# Substitutions in a minibinder against a MerR family regulator

The target was a MerR family transcriptional regulator from Flavobacteriaceae, or possibly one domain of it.

Target sequence: MKTISVHQFCAHYDVPQSFVDSLCSFELIEIIVIESTKHIQIQDINRIERLMRMHYELNVNFEGLDIINNLIDQISTLQVDVAFLKNRIEFFE

Starting 64-residue minibinder: SMKYTRTYVAEFPEDVTVDEIKEEITKTVKQLADNERFLGFKVVKKGGKVFLIVFTEVEEDDNN

Computed backbone of the complex, before any changes:
């Protein structure tokens, strides 16, 4: 499992730690503790970058980020379901 | 803009379930960057293993 500390993440992206804390409070990311230090999983970086752009560049509040993230998750699930259906159709043709 | 295809490969034991494969595809799709989109997948049985191949398209701006 690959991670980056919250401190390193905030320094790299030039965002306050309160931004990460808010994402966590809305359950938009999972923070893990390694040796008493807060870490972010690398697999979440692309999603966090998206949320960061929406918040800072488009002025979306955290409630809006929560709604958008849930809609994106729903779309992702539907895209996978469609791919499974397409594979079944190709099998019977 | 410039587009190209990317692949993600996961290996499973022969007794993998459809639900486990679906879960792995969904996990991959949820982690894609904003400039990357899911195209589809293939499952291949080879050598007593099951391989999942996920296809995506990456779109990059010509100015970067």
């Amino acid at each position: 499992m690959k991670t980056i500390s919250v401190h390193q993440f905030c320094a790299h992206y030039d965002v306050p730690q309160s931004f990460v804390d808010s994402l966590c409070s809305f359950e938009l990311i999972e923070i893990i503790v390694i040796e008493s230090t807060k870490h972010i999983q690398i697999q979440d970086i692309n999603r966090i970058e998206r949320l960061m752009r929406m918040h800072y560049e488009l002025n979306v509040n955290f409630e809006g980020l929560d709604i958008i993230n849930n809609l994106i998750d729903q779309i992702s699930t539907l895209q996978v379901d469609v791919a499974f259906l397409k594979n079944r159709i190709e099998f019977f043709e | 803009s410039m587009k190209y295809t990317r692949t993600y490969v996961a290996e499973f034991p022969e007794d993998v379930t459809v639900d486990e494969i679906k879960e792995e595809i969904t996990k991959t799709v949820k982690q894609l960057a904003d400039n990357e989109r899911f195209l589809g997948f293939k499952v291949v049985k080879k050598g007593g293993k099951v391989f999942l191949i996920v296809f995506t398209e990456v779109e990059e701006d010509d100015n970067n």

All structures and outcomes described here were computed, and none was confirmed by experiment.

## Trial 1: Lys30→Asn + Ala33→Ser

The starting design served as the first template. Its Lys30, in helix 1, lay against target Asp73, and Ala33, in the following loop, touched target Asn46. The substitutions were predicted to be strongly deleterious. The binder could no longer be placed reliably, so its new contacts were unknown. Asparagine may have been too short to replace lysine, or serine too polar for its site.

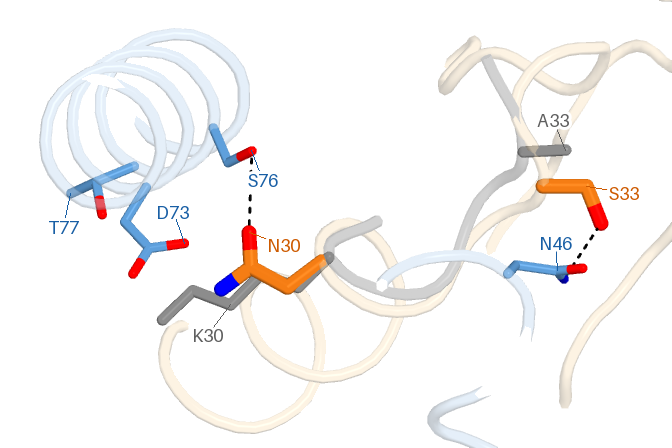
Lys30→Asn + Ala33→Ser, with old side chains in gray, new ones in orange, and target Asn46, Asp73, Ser76 and Thr77 in blue. Only one of the repeated predictions is pictured each time, with dashes for its possible hydrogen bonds; the text follows the consensus of the predictions, so the two can differ.

## Trial 2: Val29→Thr + Leu32→Gln

Val29 of binder helix 1 rested on target Ser76 and Val80, while loop residue Leu32 only grazed target Asn46 and Arg50. This variant scored far below the template, and its position on the target was uncertain. Both substitutions put polar groups in place of hydrocarbon, so lost hydrophobic packing was a plausible cause.

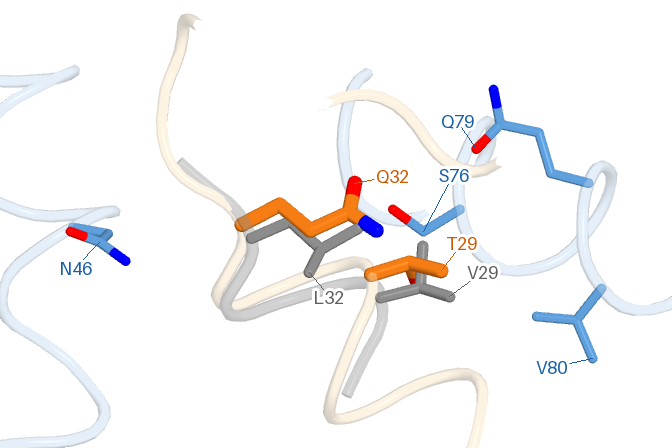
Val29→Thr + Leu32→Gln beside target Asn46, Ser76, Gln79 and Val80.

## Trial 3: Lys22→Ile + Phe38→Asp

In binder helix 1, Lys22 formed a salt bridge with target Asp81 and touched Phe84. Phe38, on strand 2, covered target Gln79 and Ala83. The result was a much poorer predicted binder with no dependable docking geometry. Losing the salt bridge or placing a carboxylate against a partly nonpolar surface could each have contributed.

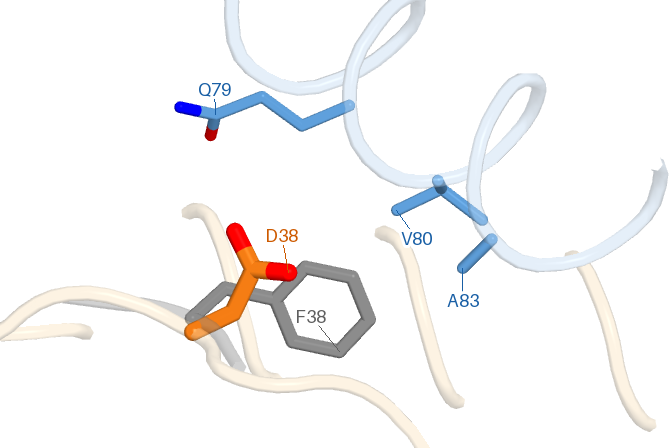
Phe38→Asp overlaid on the template's pose, with target Gln79, Val80 and Ala83.

## Trial 4: Lys22→Gln + Ile25→Thr

Binder Lys22, the partner of target Asp81 and Phe84, was replaced together with Ile25, which met target Val80 and Phe84 one helical turn away. The pair was predicted to be beneficial and entered the template. Gln22 hydrogen-bonded to Asp81 while staying against Phe84, and Thr25 retained both contacts of the isoleucine. Binder Thr26 also gained contact with target Thr77, as did binder Phe38 with Val80. The shorter side chains may have let the surfaces settle closer together.

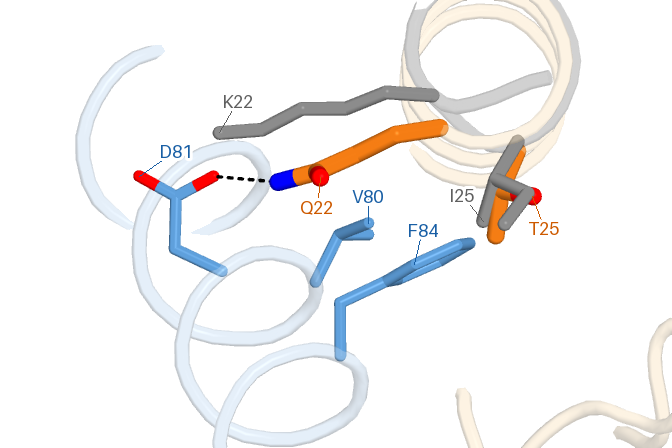
Lys22→Gln + Ile25→Thr with target Val80, Asp81 and Phe84.

## Trial 5: Thr26→Tyr + Gln31→Phe

Thr26 of binder helix 1 touched target Thr77. At the end of that helix, Gln31 lay against target Gln43 and made a backbone hydrogen bond to Asn46. The variant scored below the template. Tyr26 additionally reached target Val80 and Asp81, hydrogen-bonding to the latter, and Phe31 added target Asp44, but binder Ala33 lost contact with Asn46. The rings may have gained their contacts at the expense of the neighboring fit.

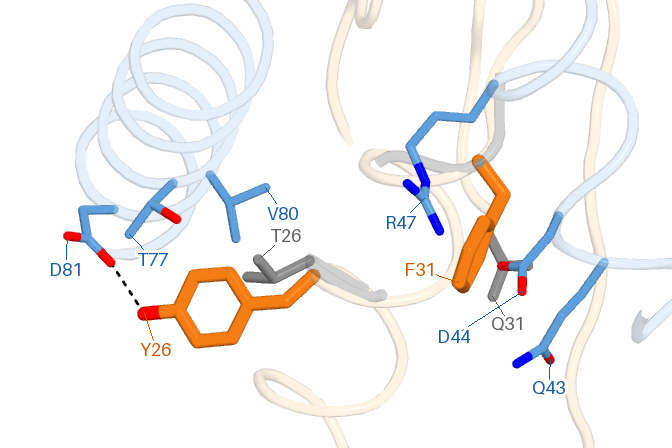
Thr26→Tyr + Gln31→Phe among target Gln43, Asp44, Arg47, Thr77, Val80 and Asp81.

## Trial 6: Val18→Ile + Asp34→Glu

Binder Val18, in helix 1, contacted target Phe84. Loop residue Asp34 leaned on target Arg50 and formed salt bridges with both Arg50 and Arg53. These conservative substitutions gave a better predicted binder, which became the template. Ile18 stayed on Phe84, and Glu34 still touched Arg50 but bridged only to Arg53. The contacts did not explain the gain, although an extra carbon at either site might have improved the fit.

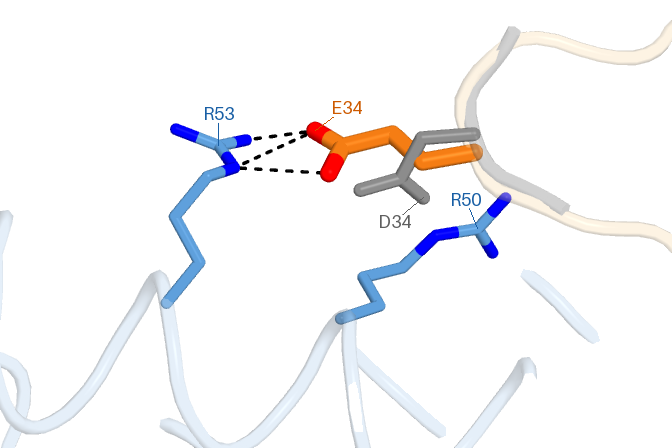
Asp34→Glu with target Arg50 and Arg53.

## Trial 7: Gln31→Phe + Glu34→Gln

Binder Gln31 engaged target Gln43 and Asn46, while Glu34 touched target Arg50 and paired with Arg53. Replacing them was predicted to be very harmful. Phe31 preserved the contacts of the glutamine, whereas Gln34 left Arg50 and made only a hydrogen bond to Arg53. Removal of a negative charge beside two arginines was a likely cause, though it was not tested alone.

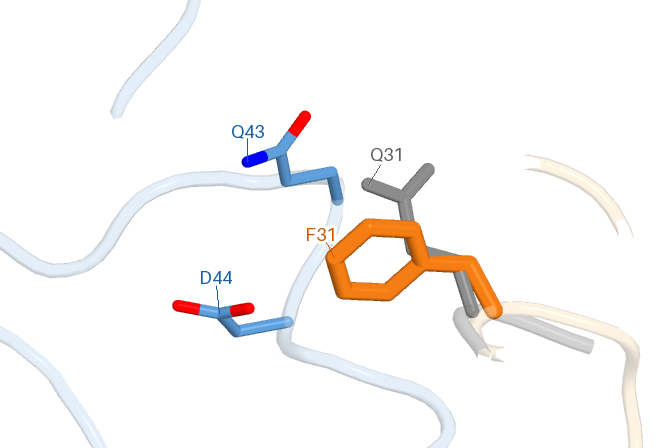
Gln31→Phe near target Gln43 and Asp44.

## Trial 8: Lys30→Met + Phe41→His

Binder Lys30 contacted target Asp73, and Phe41, on strand 2, sat against target Ala83, Phe84 and Asn87. This combination was predicted to be deleterious. Met30 still met Asp73, and His41 kept Ala83 and Phe84 while hydrogen-bonding to Asn87. Elsewhere, binder Glu34 lost its packing against target Arg50. The new hydrogen bond may have been poor compensation for a smaller, more polar ring.

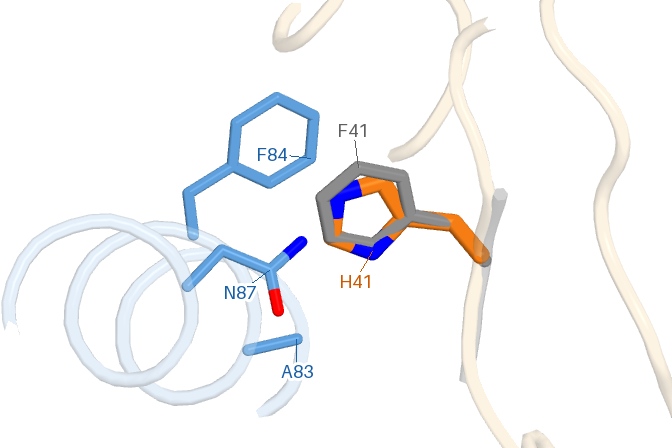
Phe41→His with target Ala83, Phe84 and Asn87.

## Trial 9: Lys30→Tyr + Phe41→Ser

The same binder residues were changed again: Lys30 at target Asp73, and Phe41 at target Ala83, Phe84 and Asn87. The variant scored far below the template and could not be docked with confidence. Serine probably left the space of the phenyl ring unfilled, although the bulky tyrosine could also have interfered.

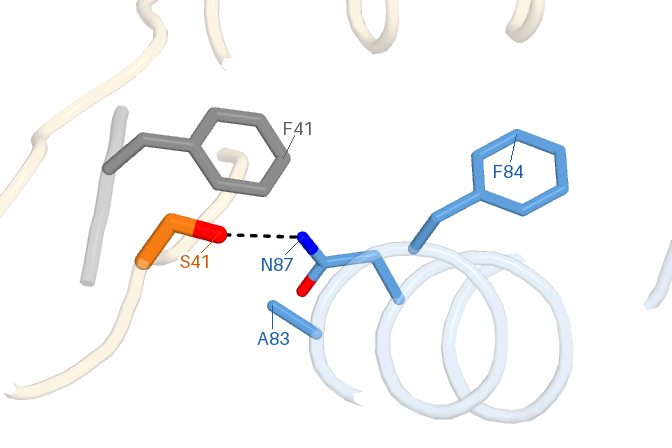
Phe41→Ser beside target Ala83, Phe84 and Asn87.

## Trial 10: Leu32→Val + Ala33→Tyr

In the binder's loop, Leu32 brushed target Asn46 and Arg50, and Ala33 rested on Asn46. The substitutions produced a much poorer predicted binder. Val32 grazed Asn46 and Tyr33 lay against it, but the binder shifted and its Gln31 lost the backbone hydrogen bond to that residue. This suggested that there was too little room for a large ring at position 33.

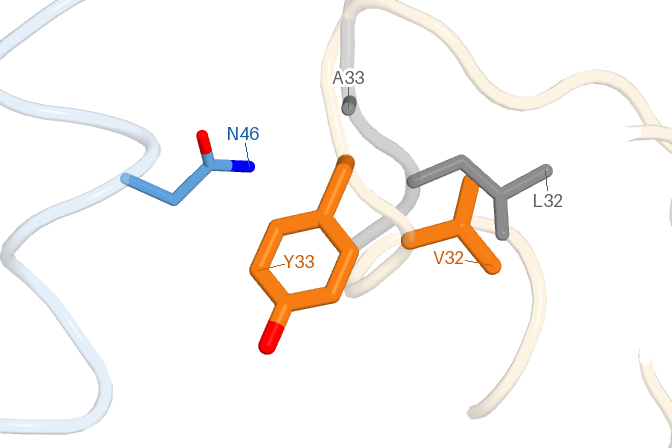
Leu32→Val + Ala33→Tyr around target Asn46.

## Trial 11: Gln22→Tyr + Gln31→Asn

Binder Gln22 hydrogen-bonded to target Asp81 and touched Phe84, while Gln31 met target Gln43 and Asn46. The pair was predicted to be harmful. Both new residues retained those interactions, and Tyr22 added packing against target Val80 and Asp81. Binder Phe41 gained a backbone hydrogen bond to target Asn87, but binder Thr26 parted from target Thr77. The tyrosine may have propped the helix away from the surface.

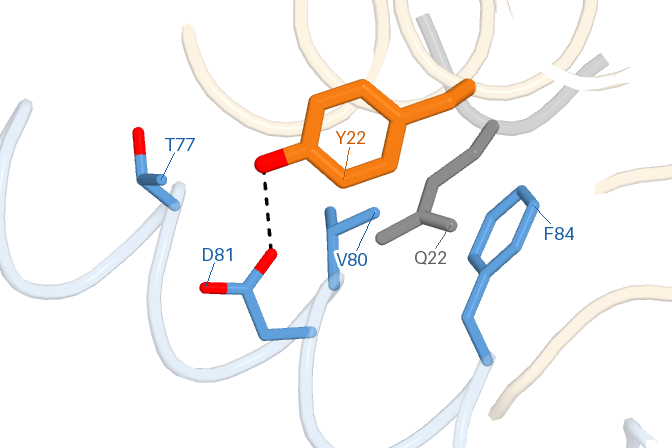
Gln22→Tyr with target Thr77, Val80, Asp81 and Phe84.

## Trial 12: Ile21→Ala + Phe38→Asn

Ile21 of binder helix 1 touched target Phe84, and Phe38 spanned target Gln79, Val80 and Ala83. The variant scored far below the template, with no trustworthy arrangement of the complex. Both substitutions removed hydrophobic bulk, which probably supported the interface and perhaps the binder's own fold.

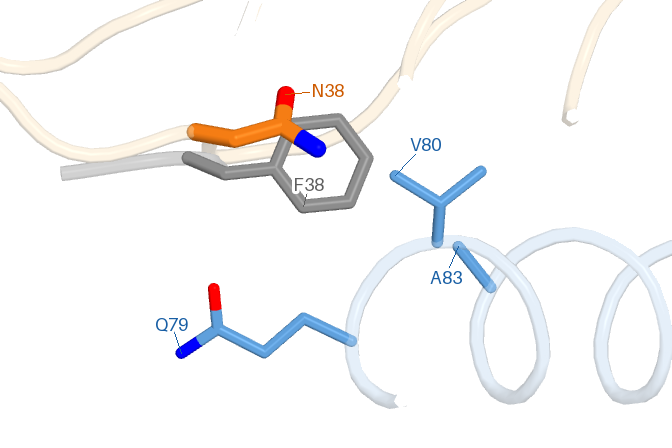
Phe38→Asn overlaid on the template's pose, with target Gln79, Val80 and Ala83.

## Trial 13: Val29→Lys + Phe38→Tyr

Binder Val29 and Phe38 shared target Val80, the former also touching Ser76 and the latter Gln79 and Ala83. Their replacement was predicted to be strongly deleterious. The binder's placement was too uncertain to assign contacts. A long, charged lysine or an added hydroxyl may have been hard to accommodate around Val80.

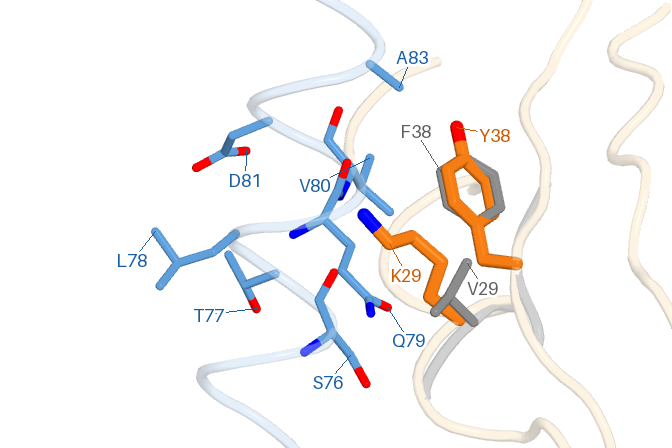
Val29→Lys + Phe38→Tyr overlaid on the template's pose, with target Ser76 through Asp81 and Ala83.

## Trial 14: Ile18→Tyr + Phe41→Leu

Binder Ile18 and Phe41 both contacted target Phe84, with Phe41 extending to Ala83 and Asn87. This was a far poorer predicted binder, lacking a well-defined orientation. Tyrosine may have crowded Phe84, or leucine, although hydrophobic, may have been the wrong shape to replace a flat ring.

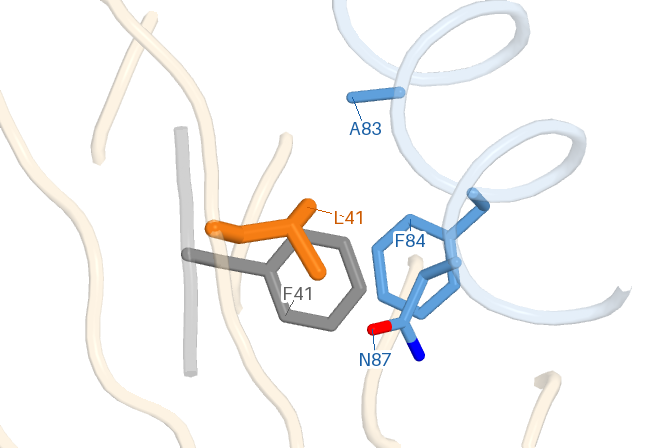
Phe41→Leu near target Ala83, Phe84 and Asn87.

## Trial 15: Lys30→Arg + Gln31→Gly

Binder Lys30 lay against target Asp73, and Gln31 touched target Gln43 while bonding to Asn46 through the backbone. The substitutions were predicted to be neutral, and the template was retained. Arg30 kept Asp73 and added a hydrogen bond to target Thr77. Gly31 lost Gln43 but preserved the backbone bond. Either the glutamine side chain mattered little, or the arginine offset its loss.

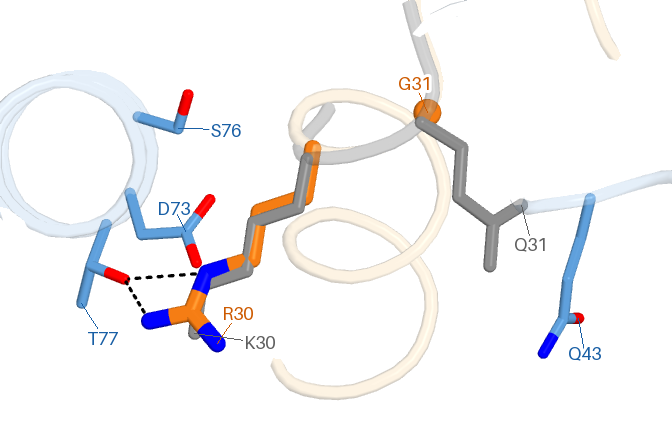
Lys30→Arg + Gln31→Gly with target Gln43, Asp73, Ser76 and Thr77.

## Trial 16: Gln22→Ile + Val29→Asp

Along binder helix 1, Gln22 engaged target Asp81 and Phe84, and Val29 met target Ser76 and Val80. The change was predicted to be very harmful, and no reliable complex emerged. Isoleucine had no side-chain donor for Asp81, and aspartate would have brought a charge next to Val80, so either could have been responsible.

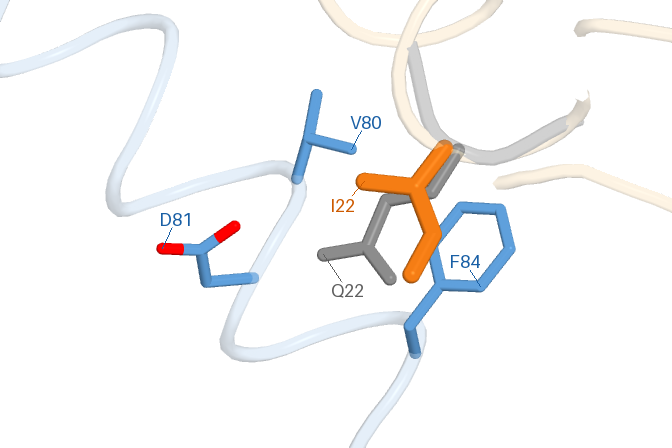
Gln22→Ile overlaid on the template's pose, with target Val80, Asp81 and Phe84.

## Trial 17: Gln22→Asn + Val29→Tyr

Here binder Gln22, at target Asp81 and Phe84, was shortened, while Val29, at target Ser76 and Val80, was enlarged. The variant scored far below the template, and its binding mode was unresolved. Asparagine may have fallen short of Asp81, and tyrosine may have overfilled a site suited to valine.

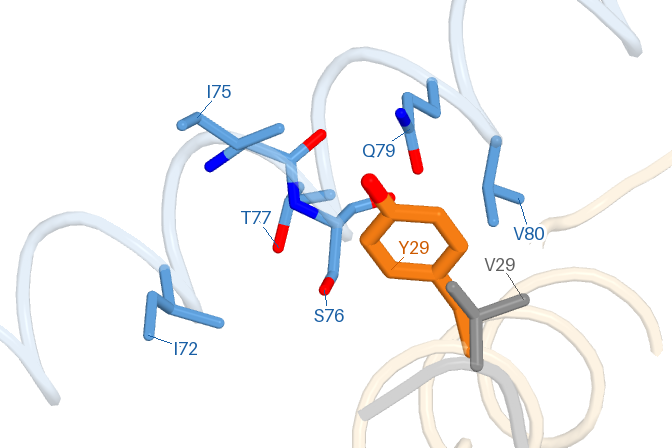
Val29→Tyr overlaid on the template's pose, with target Ile72, Ile75, Ser76, Thr77, Gln79 and Val80.

## Trial 18: Gln22→Tyr + Ala33→Pro

Binder Gln22 contacted target Asp81 and Phe84, and Ala33 touched target Asn46. Together the substitutions were predicted to be strongly deleterious. Tyr22 made the same contacts as in trial 11, binder Thr26 again lost target Thr77, and Pro33 remained on Asn46. The contacts did not account for the larger penalty, which might have reflected proline's restriction of the loop backbone.

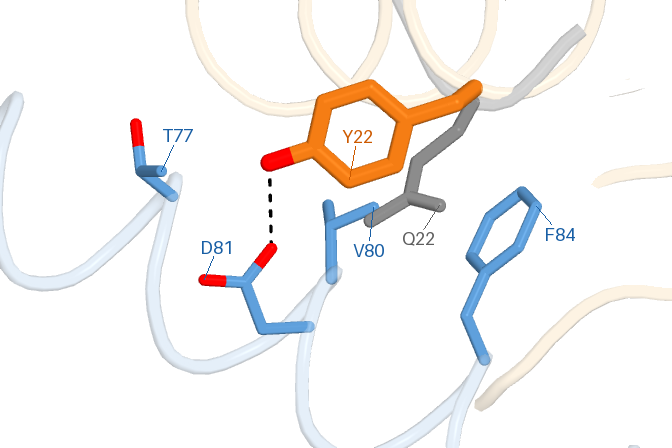
Gln22→Tyr beside target Thr77, Val80, Asp81 and Phe84.

## Trial 19: Lys27→Glu + Lys49→Gly

Lys27 of binder helix 1 made only glancing contact with target Gln43, and Lys49, on strand 3, had no consistent partner on the target. The variant scored above the template and replaced it. Neither new residue made a persistent contact, so direct interactions did not explain the gain. A more negative net charge or a change in the binder's own conformation might have contributed.

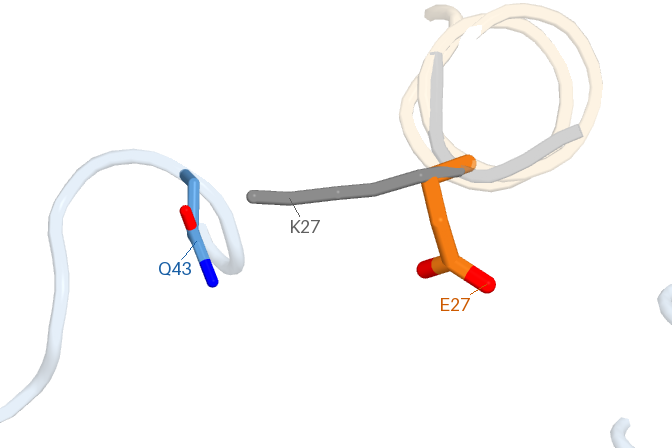
Lys27→Glu with target Gln43.

## Final design: Val18→Ile + Lys22→Gln + Ile25→Thr + Lys27→Glu + Asp34→Glu + Lys49→Gly

The best design combined the substitutions of trials 4, 6 and 19. It was a far better predicted binder than the starting design, and its interface was modelled with confidence.

Final sequence: SMKYTRTYVAEFPEDVTIDEIQEETTETVKQLAENERFLGFKVVKKGGGVFLIVFTEVEEDDNN

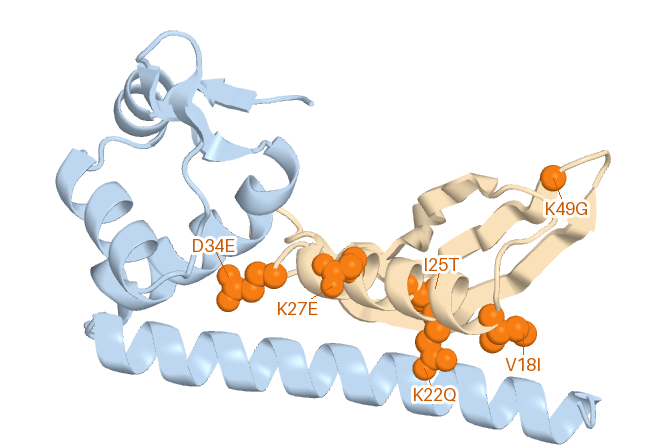
The final complex, with the target in pale blue, the binder in pale orange, and side chains that differ from the start as orange spheres.

Because substitutions were always paired, the preferences of individual positions remained inferences. The predictions favored close, largely hydrophobic coverage of the target's helical face at Val80, Ala83 and Phe84. The binder supplied this with aliphatic Ile18 and Ile21, compact Thr25 and Val29, and the phenyl rings of Phe38 and Phe41. Every variant that replaced Val29, Phe38 or Phe41 scored lower, usually by a wide margin.

Around that patch, the predictions favored a mid-sized hydrogen-bond donor, glutamine, at binder position 22 for target Asp81, and a small residue at 26 against target Thr77. They also favored a long basic residue at 30 beside target Asp73, and glutamate at 34 for target Arg53. Target Asn46 was best served by alanine at 33 and a backbone hydrogen bond from position 31.

The predictions argued against adding polarity or charge at binder positions 29 and 38, shrinking the side chain at 41, neutralizing 34, and placing proline at 33. Aromatic rings at 18, 22, 26, 29, 30, 31 or 33 appeared only in poorer predicted binders, even when they added contacts.